Designing a nanobody against a DUF2267 domain-containing protein from Archangiaceae

The site on this Archangiaceae DUF2267 domain-containing protein posed a problem of mixed chemistry. Its helices presented greasy and aromatic side chains among glutamates and arginines, so a binder had to cover nonpolar surface while accommodating charges of both signs. All structures and binding outcomes here were computational predictions, and none came from an assay.

Target sequence: MSLKISREQMQAMVQNSEAMFLTALERLVRSEHAAVVADLPAELLQEMLRQACAAAKRYGMADPPDIAGFVMLMFEFGPQFHEHPAIHAVLTETSLPAHQRLQAVARNTAEPVWRAVEATLHKQRWFEGD

Starting nanobody (VHH, 117 residues): DVQLVESGGGVVQPGGSLRLSCVASGYLRLFSQLGWYRQAPGKEREKVAHINKDGTASYADSAKGRFTISRDESKNTVYLQMNSLRPEDTAAYYCRARLFFPLGDYWGQGTLVTVSS

Modelled complex:
């Protein structure tokens, strides 16, 4: 049974501390992407989550649900999914709020783009110099 | 935008079978869960069946043993095979897709199933 977290619960957790937010993200990732993270030590996963949050923030994502959505995409399609030119163009469309950009990536990115991103999974790196 | 288009509904006699189809726009791997719900006149919408990304299916008690949910990633389609249909299965059947939190839940427009003699 997967853990379900509402948008309101996620925002309350960030208001309390970054540590609480990272704990909630870890639970969410273990629930939604169990196969990807099953064998990872908790300390490594926490560092991956910090890196994922930093990447989301570089795109101007500030609200916890937007950061969480970006993080979930990183665990599904790889830490560099956002670097594909078609996805990057949508993520950098600054005339739209961050949640709308993220929704557009998830909803409107063509299947061949996602397949191209998946084809690079084995080359993608979570950490600089990896 | 995510769009879900159901088909396969109709009128069938008790004991009959129908196969519902739901074609999803977008990439099926984006959906953490796909499923079927139904709403009979005067009743609340209820779960019929879900299928997760890993292929694990779950069913409401009313559907177990008679209905089978499946998916075909090559066609971006989820199916509900309904066998041994009963009058109480009469309802509008809705396809639902859940993207990863918090990206949202999406519903189709529904397809009507009527089981009557």
């Amino acid at each position: 049974m997967s853990l379900k977290i509402s948008r309101e619960q996620m925002q309350a957790m960030v208001q309390n501390s970054e540590a609480m937010f990272l704990t909630a993200l870890e639970r969410l990732v273990r629930s939604e992407h169990a196969a990807v993270v099953a064998d990872l030590p908790a300390e490594l996963l926490q560092e991956m989550l910090r890196q994922a949050c930093a990447a989301a923030k570089r795109y101007g994502m500030a609200d916890p649900p937007d950061i969480a959505g970006f993080v979930m995409l990183m665990f599904e399609f790889g830490p560099q999914f956002h670097e594909h030119p078609a996805i990057h163009a949508v993520l950098t469309e600054t005339s739209l709020p961050a949640h709308q950009r993220l929704q557009a990536v998830a909803r409107n990115t063509a299947e061949p783009v996602w397949r191209a991103v998946e084809a690079t999974l084995h080359k993608q790196r979570w950490f600089e110099g990896d | 935008d995510v769009q879900l288009v159901e088909s396969g509904g109709g009128v069938v006699q008790p004991g009959g079978s129908l196969r519902l189809s739901c074609v999803a726009s977008g990439y099926l791997r984006l959906f953490s869960q796909l499923g079927w719900y139904r709403q009979a006149p005067g009743k609340e919408r209820e779960k019929v069946a879900h299928i997760n990304k890993d292929g694990t299916a779950s069913y409401a008690d009313s559907a177990k043993g008679r209905f089978t949910i499946s998916r075909d990633e090559s066609k971006n389609t989820v199916y509900l095979q309904m066998n041994s249909l009963r009058p109480e299965d009469t309802a509008a059947y809705y396809c639902r897709a859940r993207l990863f939190f918090p990206l949202g839940d999406y519903w189709g427009q529904g397809t009507l199933v009527t089981v009557s003699s």

Residues were numbered sequentially along each chain, not by an antibody scheme. Mutations always refer to the binder, and each mutant was made from the best design so far and compared with it.

The predicted effect of D54N on target engagement was negligible, and the starting design was kept. This CDR2 position made no steady contact as either aspartate or asparagine, so removing its charge probably mattered little. Elsewhere, binder Leu103 and Tyr106 lost hydrogen bonds to target Gln103, while small contacts formed with target Leu73 and Arg107.

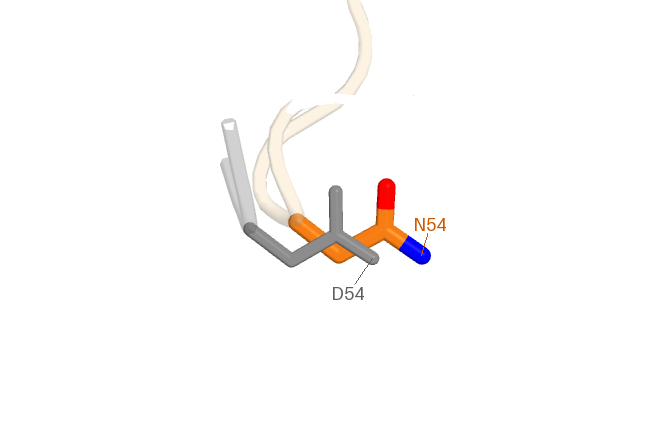
D54N, with no target residue close enough to draw; close-ups show old side chains in gray, new ones in orange and target residues in blue. Each close-up shows one of several predicted models, with close polar atoms joined by dashes; the description keeps to bonds found in a majority of the models.

What K53I, F100E, F101L and L103G together did to predicted binding was weaken it greatly, leaving no reliable pose. In CDR2, Lys53 had formed a salt bridge with target Glu76. In CDR3, Phe100 had rested on target His33, Met72 and Glu76, Phe101 on a patch including Met10 and Leu28, and Leu103 on Leu102. Losing a cation and adding an anion near Glu76 was plausibly costly, but no single mutation could be blamed.

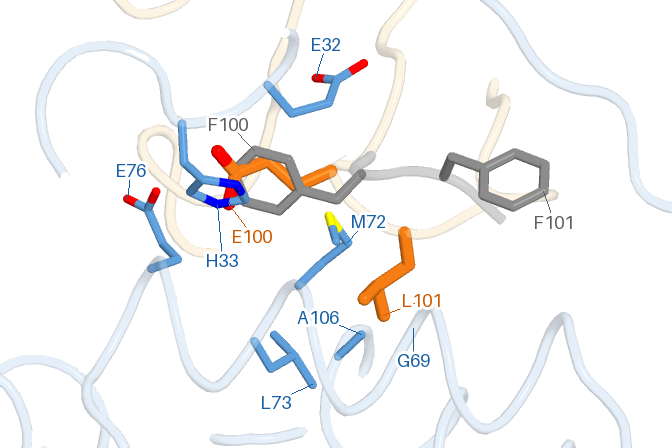
F101L and F100E laid onto the earlier pose, with target Glu32, His33, Met72 and Glu76.

When R98D, L99F, P102V and Y106E were put into CDR3, predicted affinity held, and they were not adopted. Position 98 traded a salt bridge with target Glu32 for one with Lys4, which also lay near the like charge of binder Arg96. Glu106 paired with target Arg107 in place of the tyrosine's packing and hydrogen bonds. Phe99 reached Arg107 too, and Val102 added target Ser6 and Arg7 to the existing Pro65 contact. Gains and losses may have cancelled.

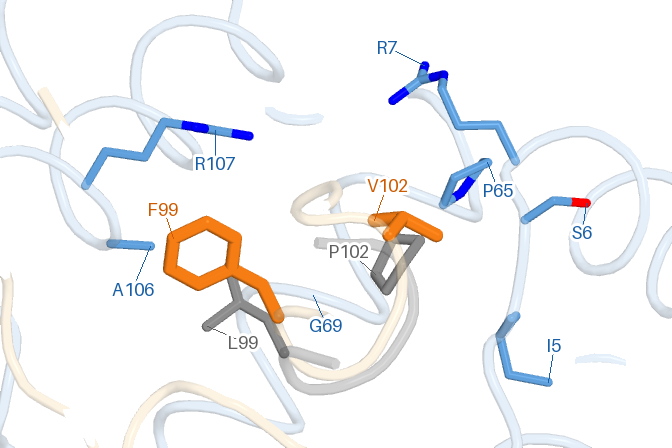
P102V and L99F, with target Ser6, Arg7, Pro65 and Arg107.

K53Y yielded a far looser predicted binder, which could not be placed on the target with confidence. Tyrosine could not reproduce the lysine's salt bridge to target Glu76. As the only mutation, it suggested that this acidic part of the site needed a positive partner, had little room for a ring, or both.

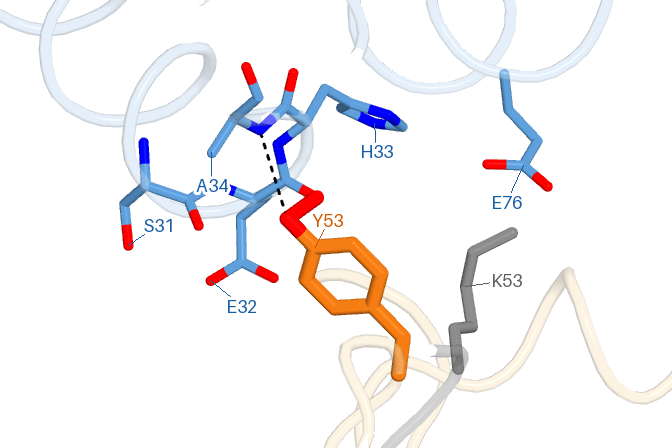
K53Y, with target Glu32, His33 and Glu76.

For F101Y, predicted affinity came out flat, and the starting design stayed. The tyrosine still lay against target Leu28 and Ala68 but gave up the phenylalanine's contacts with Ser6, Arg7 and Met10. Those contacts apparently contributed little.

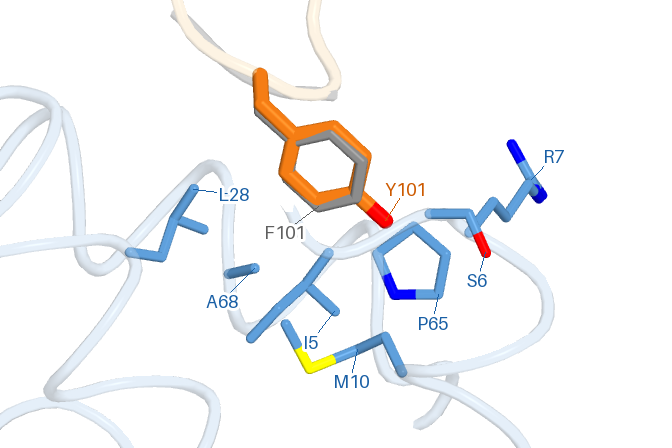
F101Y, with target Ser6, Arg7, Met10, Leu28 and Ala68.

The effect of L30Q with F101L was a reduction in predicted engagement, with no dependable pose. Leu30 in CDR1 had sat against target Phe77, Ala106 and Trp114, a nonpolar patch where a glutamine amide would probably be poorly satisfied. Position 101 lost its ring at the same time, so the costs could not be separated.

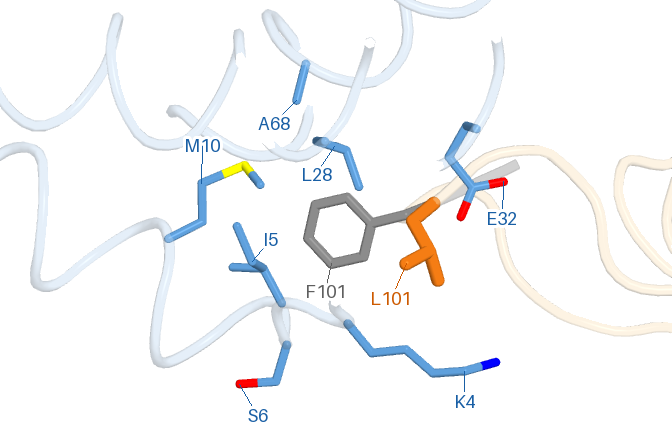
F101L, with target Met10, Leu28 and Ala68.

L30A, L99F, F100I and L103K weakened predicted binding severely, and no convincing pose emerged. Alanine would fill less of the patch by target Phe77 and Trp114, isoleucine removed the ring lying on Met72, and lysine brought a charge to where leucine had met Leu102. Binder Leu99 had made no steady contact. The combined loss of nonpolar packing was a likely cause.

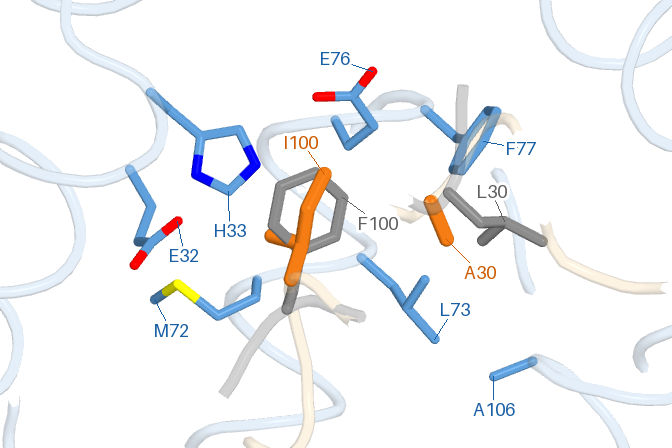
F100I and L30A laid onto the earlier pose, with target His33, Met72, Phe77 and Ala106.

With L103G alone in the binder, predicted affinity held steady, and the mutation was not kept. Position 103 lost its packing on target Leu102, and its backbone hydrogen bond moved from Gln103 to Arg107. Binder Leu99 reached target Ala106 and framework Glu73 made a backbone hydrogen bond with Arg115, while binder Arg98 lost its salt bridge. The interface seemed able to resettle, so glycine alone did not explain the earlier failure that included it.

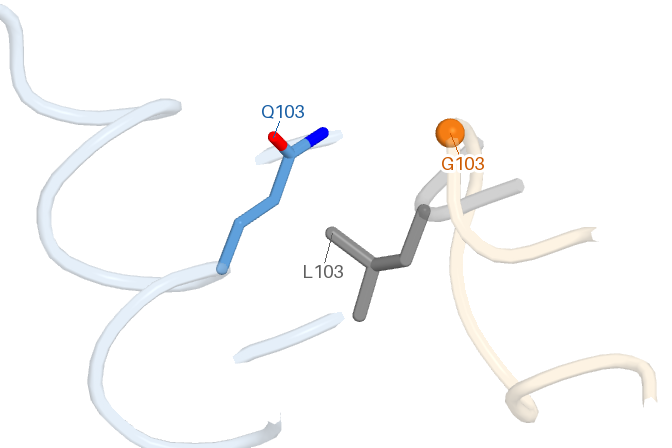
L103G, with the old binder laid onto the new pose beside target Gln103.

L99W and P102Y, applied together, gave a looser predicted binder without a trustworthy pose. Leu99 had had no steady partner, and Pro102 had touched target Pro65. Phenylalanine and valine had been tolerated at these positions in another combination, so the larger rings may have crowded the interface or reshaped CDR3.

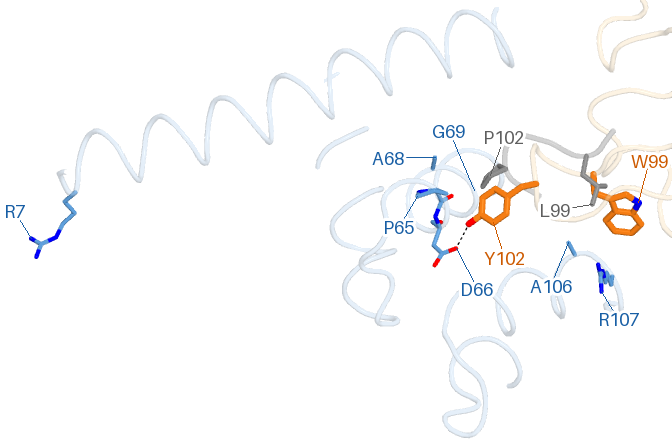
P102Y and L99W, with target Pro65, Ala106 and Arg107.

For R29K, L30V, D54N and F101L, predicted affinity went up, and all four were carried forward. Lys29 kept the arginine's salt bridge to target Glu118, lost its salt bridge and hydrogen bond to Glu76, and added packing on Phe77. Val30 covered target Phe77, Ala106 and Trp114 as leucine had. Asn54 only grazed target Ser31, and Leu101 left the phenylalanine's patch to brush Pro65. Binder Glu73 gained a backbone hydrogen bond with target Arg115, while Arg98 lost its bridge to Glu32.

CDR1 may have seated better, but the contacts did not clearly explain the gain. The result did show that Leu101 could be tolerated, casting suspicion on Gln30 in the earlier pair.

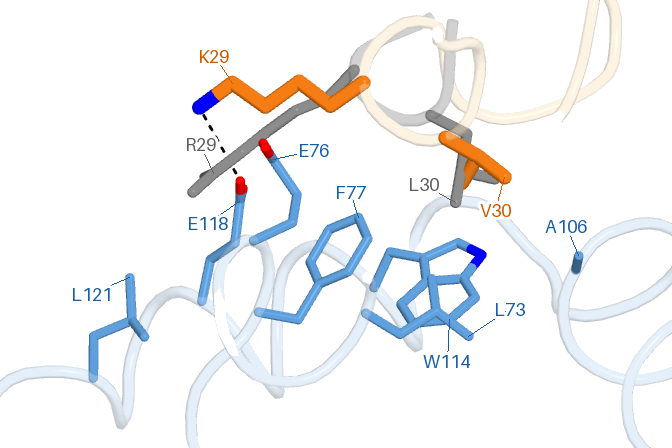
R29K and L30V, with target Glu76, Phe77, Ala106, Trp114 and Glu118.

The predicted effect of K29H was weaker engagement than in the new best design so far. Histidine still touched target Phe77 but offered Glu118 only a hydrogen bond in place of a salt bridge, and binder Val30 lost contact with target Ala106. A short, mostly neutral side chain probably suited this acidic spot less well than a long cation.

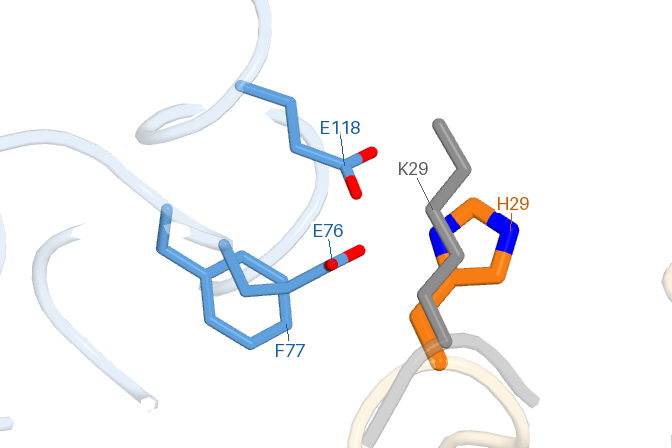
K29H, with target Glu76, Phe77 and Glu118.

What V30T and N54L did to predicted binding was weaken it sharply, leaving the pose unresolved. Threonine is about the size of valine but would bring a hydroxyl to the nonpolar patch at target Phe77 and Trp114. Leucine replaced a polar residue that had only just reached target Ser31. The hydroxyl was a plausible culprit, though it was not tested alone.

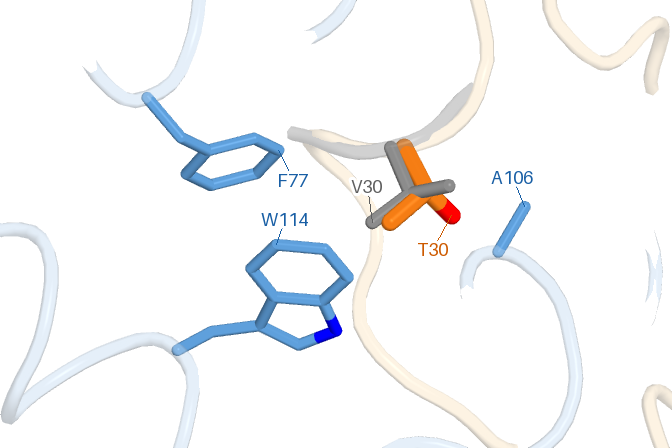
V30T, with target Phe77, Ala106 and Trp114.

When V30Y was put into the binder, predicted affinity fell steeply, and no credible pose remained. Valine had fitted against target Phe77, Ala106 and Trp114, and tyrosine was probably too bulky for that space. Aromatic neighbors evidently did not guarantee room for another ring.

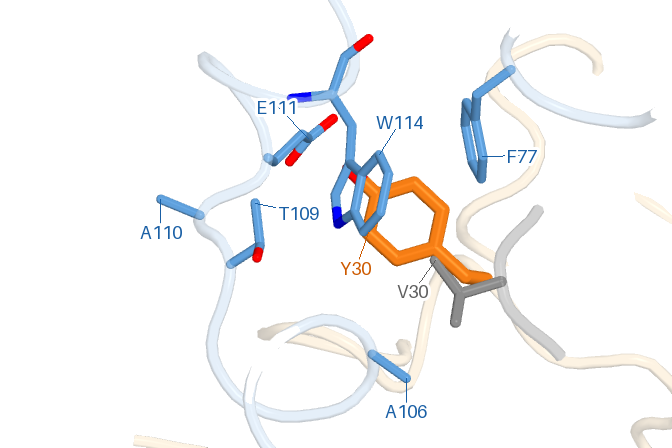
V30Y laid onto the earlier pose, with target Phe77, Ala106 and Trp114.

Y27V, K29L, L99Y and F100A produced a much looser predicted binder with no settled pose. Tyr27 in CDR1 had spanned target Phe77, Glu111, Trp114 and Arg115 and hydrogen-bonded to Glu118, which was also Lys29's salt-bridge partner. Neither replacement could offer Glu118 a polar group. In CDR3, the mutations enlarged the residue on target Ala106 and removed the ring on Met72. Any of these losses could have contributed.

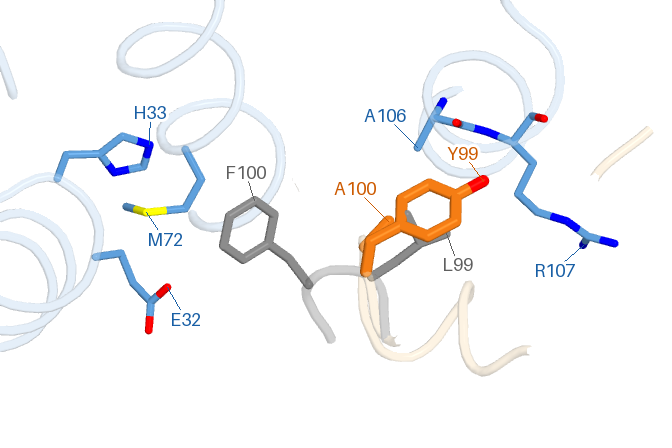
F100A and L99Y laid onto the earlier pose, with target Met72, Ala106 and Arg107.

For Y106F, predicted affinity rose, and this mutant became the best design so far. The CDR3 ring still lay against target Arg107 but no longer hydrogen-bonded to it. Packing against the arginine seemed to be the useful part, and the hydroxyl's bond may not have repaid the cost of shedding water.

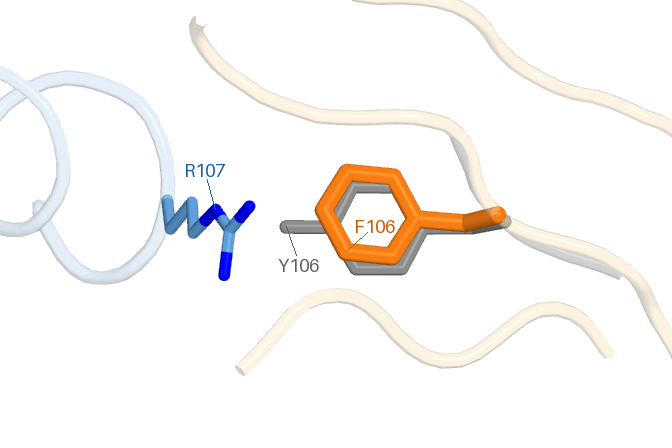
Y106F, with target Arg107.

The effect of L103I with F106Y was lower predicted engagement, so Leu103 and Phe106 stayed. Leucine had lain along target Leu102, Gln103 and Ala106, whereas isoleucine, branched nearer the backbone, scarcely reached Gln103. The restored tyrosine packed on Arg107, and binder Lys29 gained a salt bridge to Glu76 while losing packing on Phe77 and Glu118. Reversing the previous gain could account for the decline, leaving isoleucine's share uncertain.

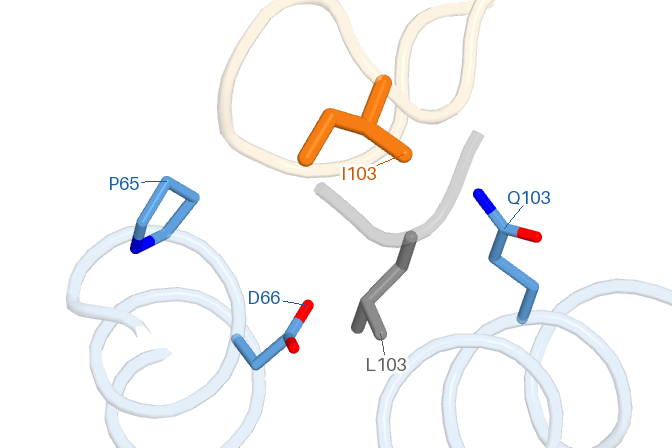
L103I, with the old binder laid onto the new pose near target Pro65, Asp66 and Gln103.

K53R and T56D strengthened predicted binding, and both were kept. Lys53 had touched target His33 and paired with Glu76; arginine retained those contacts and also bridged to Glu32, plausibly because its broad guanidinium group could serve both carboxylates. Binder Ser32 gained a hydrogen bond to target Glu32 as well. Position 56 in CDR2 made no steady contact before or after, making arginine the likelier contributor, although it was not tested separately.

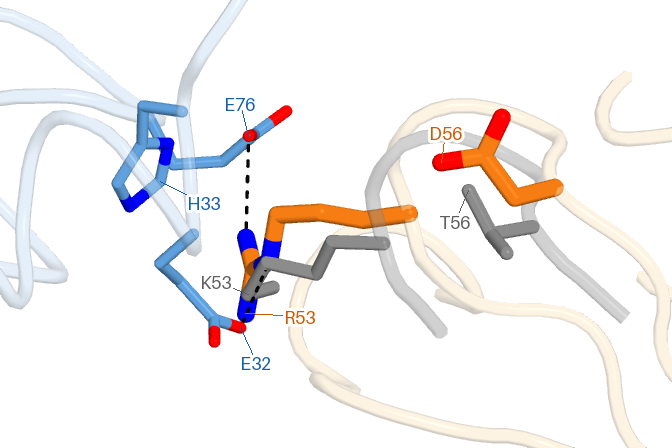
K53R and T56D, with target Glu32, His33 and Glu76.

That mutant was the best design overall, with a confidently modelled interface and far better predicted binding than the start. It carried R29K, L30V, K53R, D54N, T56D, F101L and Y106F.

Final sequence: DVQLVESGGGVVQPGGSLRLSCVASGYLKVFSQLGWYRQAPGKEREKVAHINRNGDASYADSAKGRFTISRDESKNTVYLQMNSLRPEDTAAYYCRARLFLPLGDFWGQGTLVTVSS

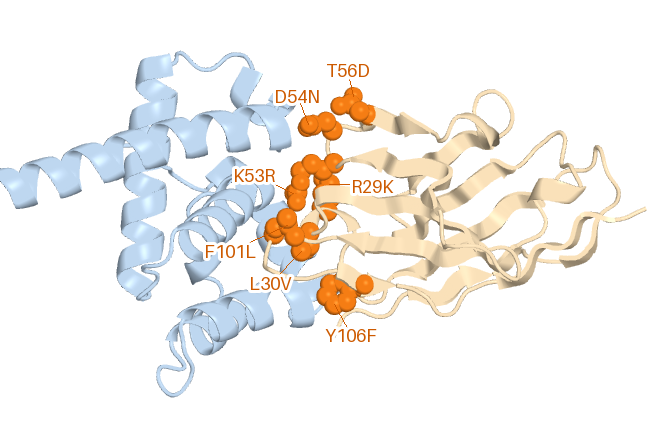
The final complex, with the target in pale blue, the binder in pale orange and side chains that differ from the start as orange spheres.

The predictions favored a compact aliphatic side chain at binder position 30, valine or leucine, against target Phe77, Ala106 and Trp114. They also favored long cations facing the glutamates: lysine at 29 for Glu118, and arginine at 53 between Glu32 and Glu76. At 106, phenylalanine was preferred to tyrosine against target Arg107.

Binder Tyr27, by target Trp114 and Glu118, and Phe100, which ended up against target Leu28, Glu32, Ala68, Gly69 and Met72, looked worth preserving, though each was changed only in combinations. Binder Asp1 paired with target Arg107, and Leu99, Pro102 and Leu103 added packing. Positions 101 and 103 were more forgiving, accepting tyrosine and glycine respectively in the starting design.

The clearest things to avoid in these predictions were tyrosine at 30 or 53 and histidine at 29. With less certainty, since the evidence came from combined mutations, the predictions also disfavored polar or very small residues at 30, loss of the rings at 27 and 100, and large aromatics at 99 and 102 together.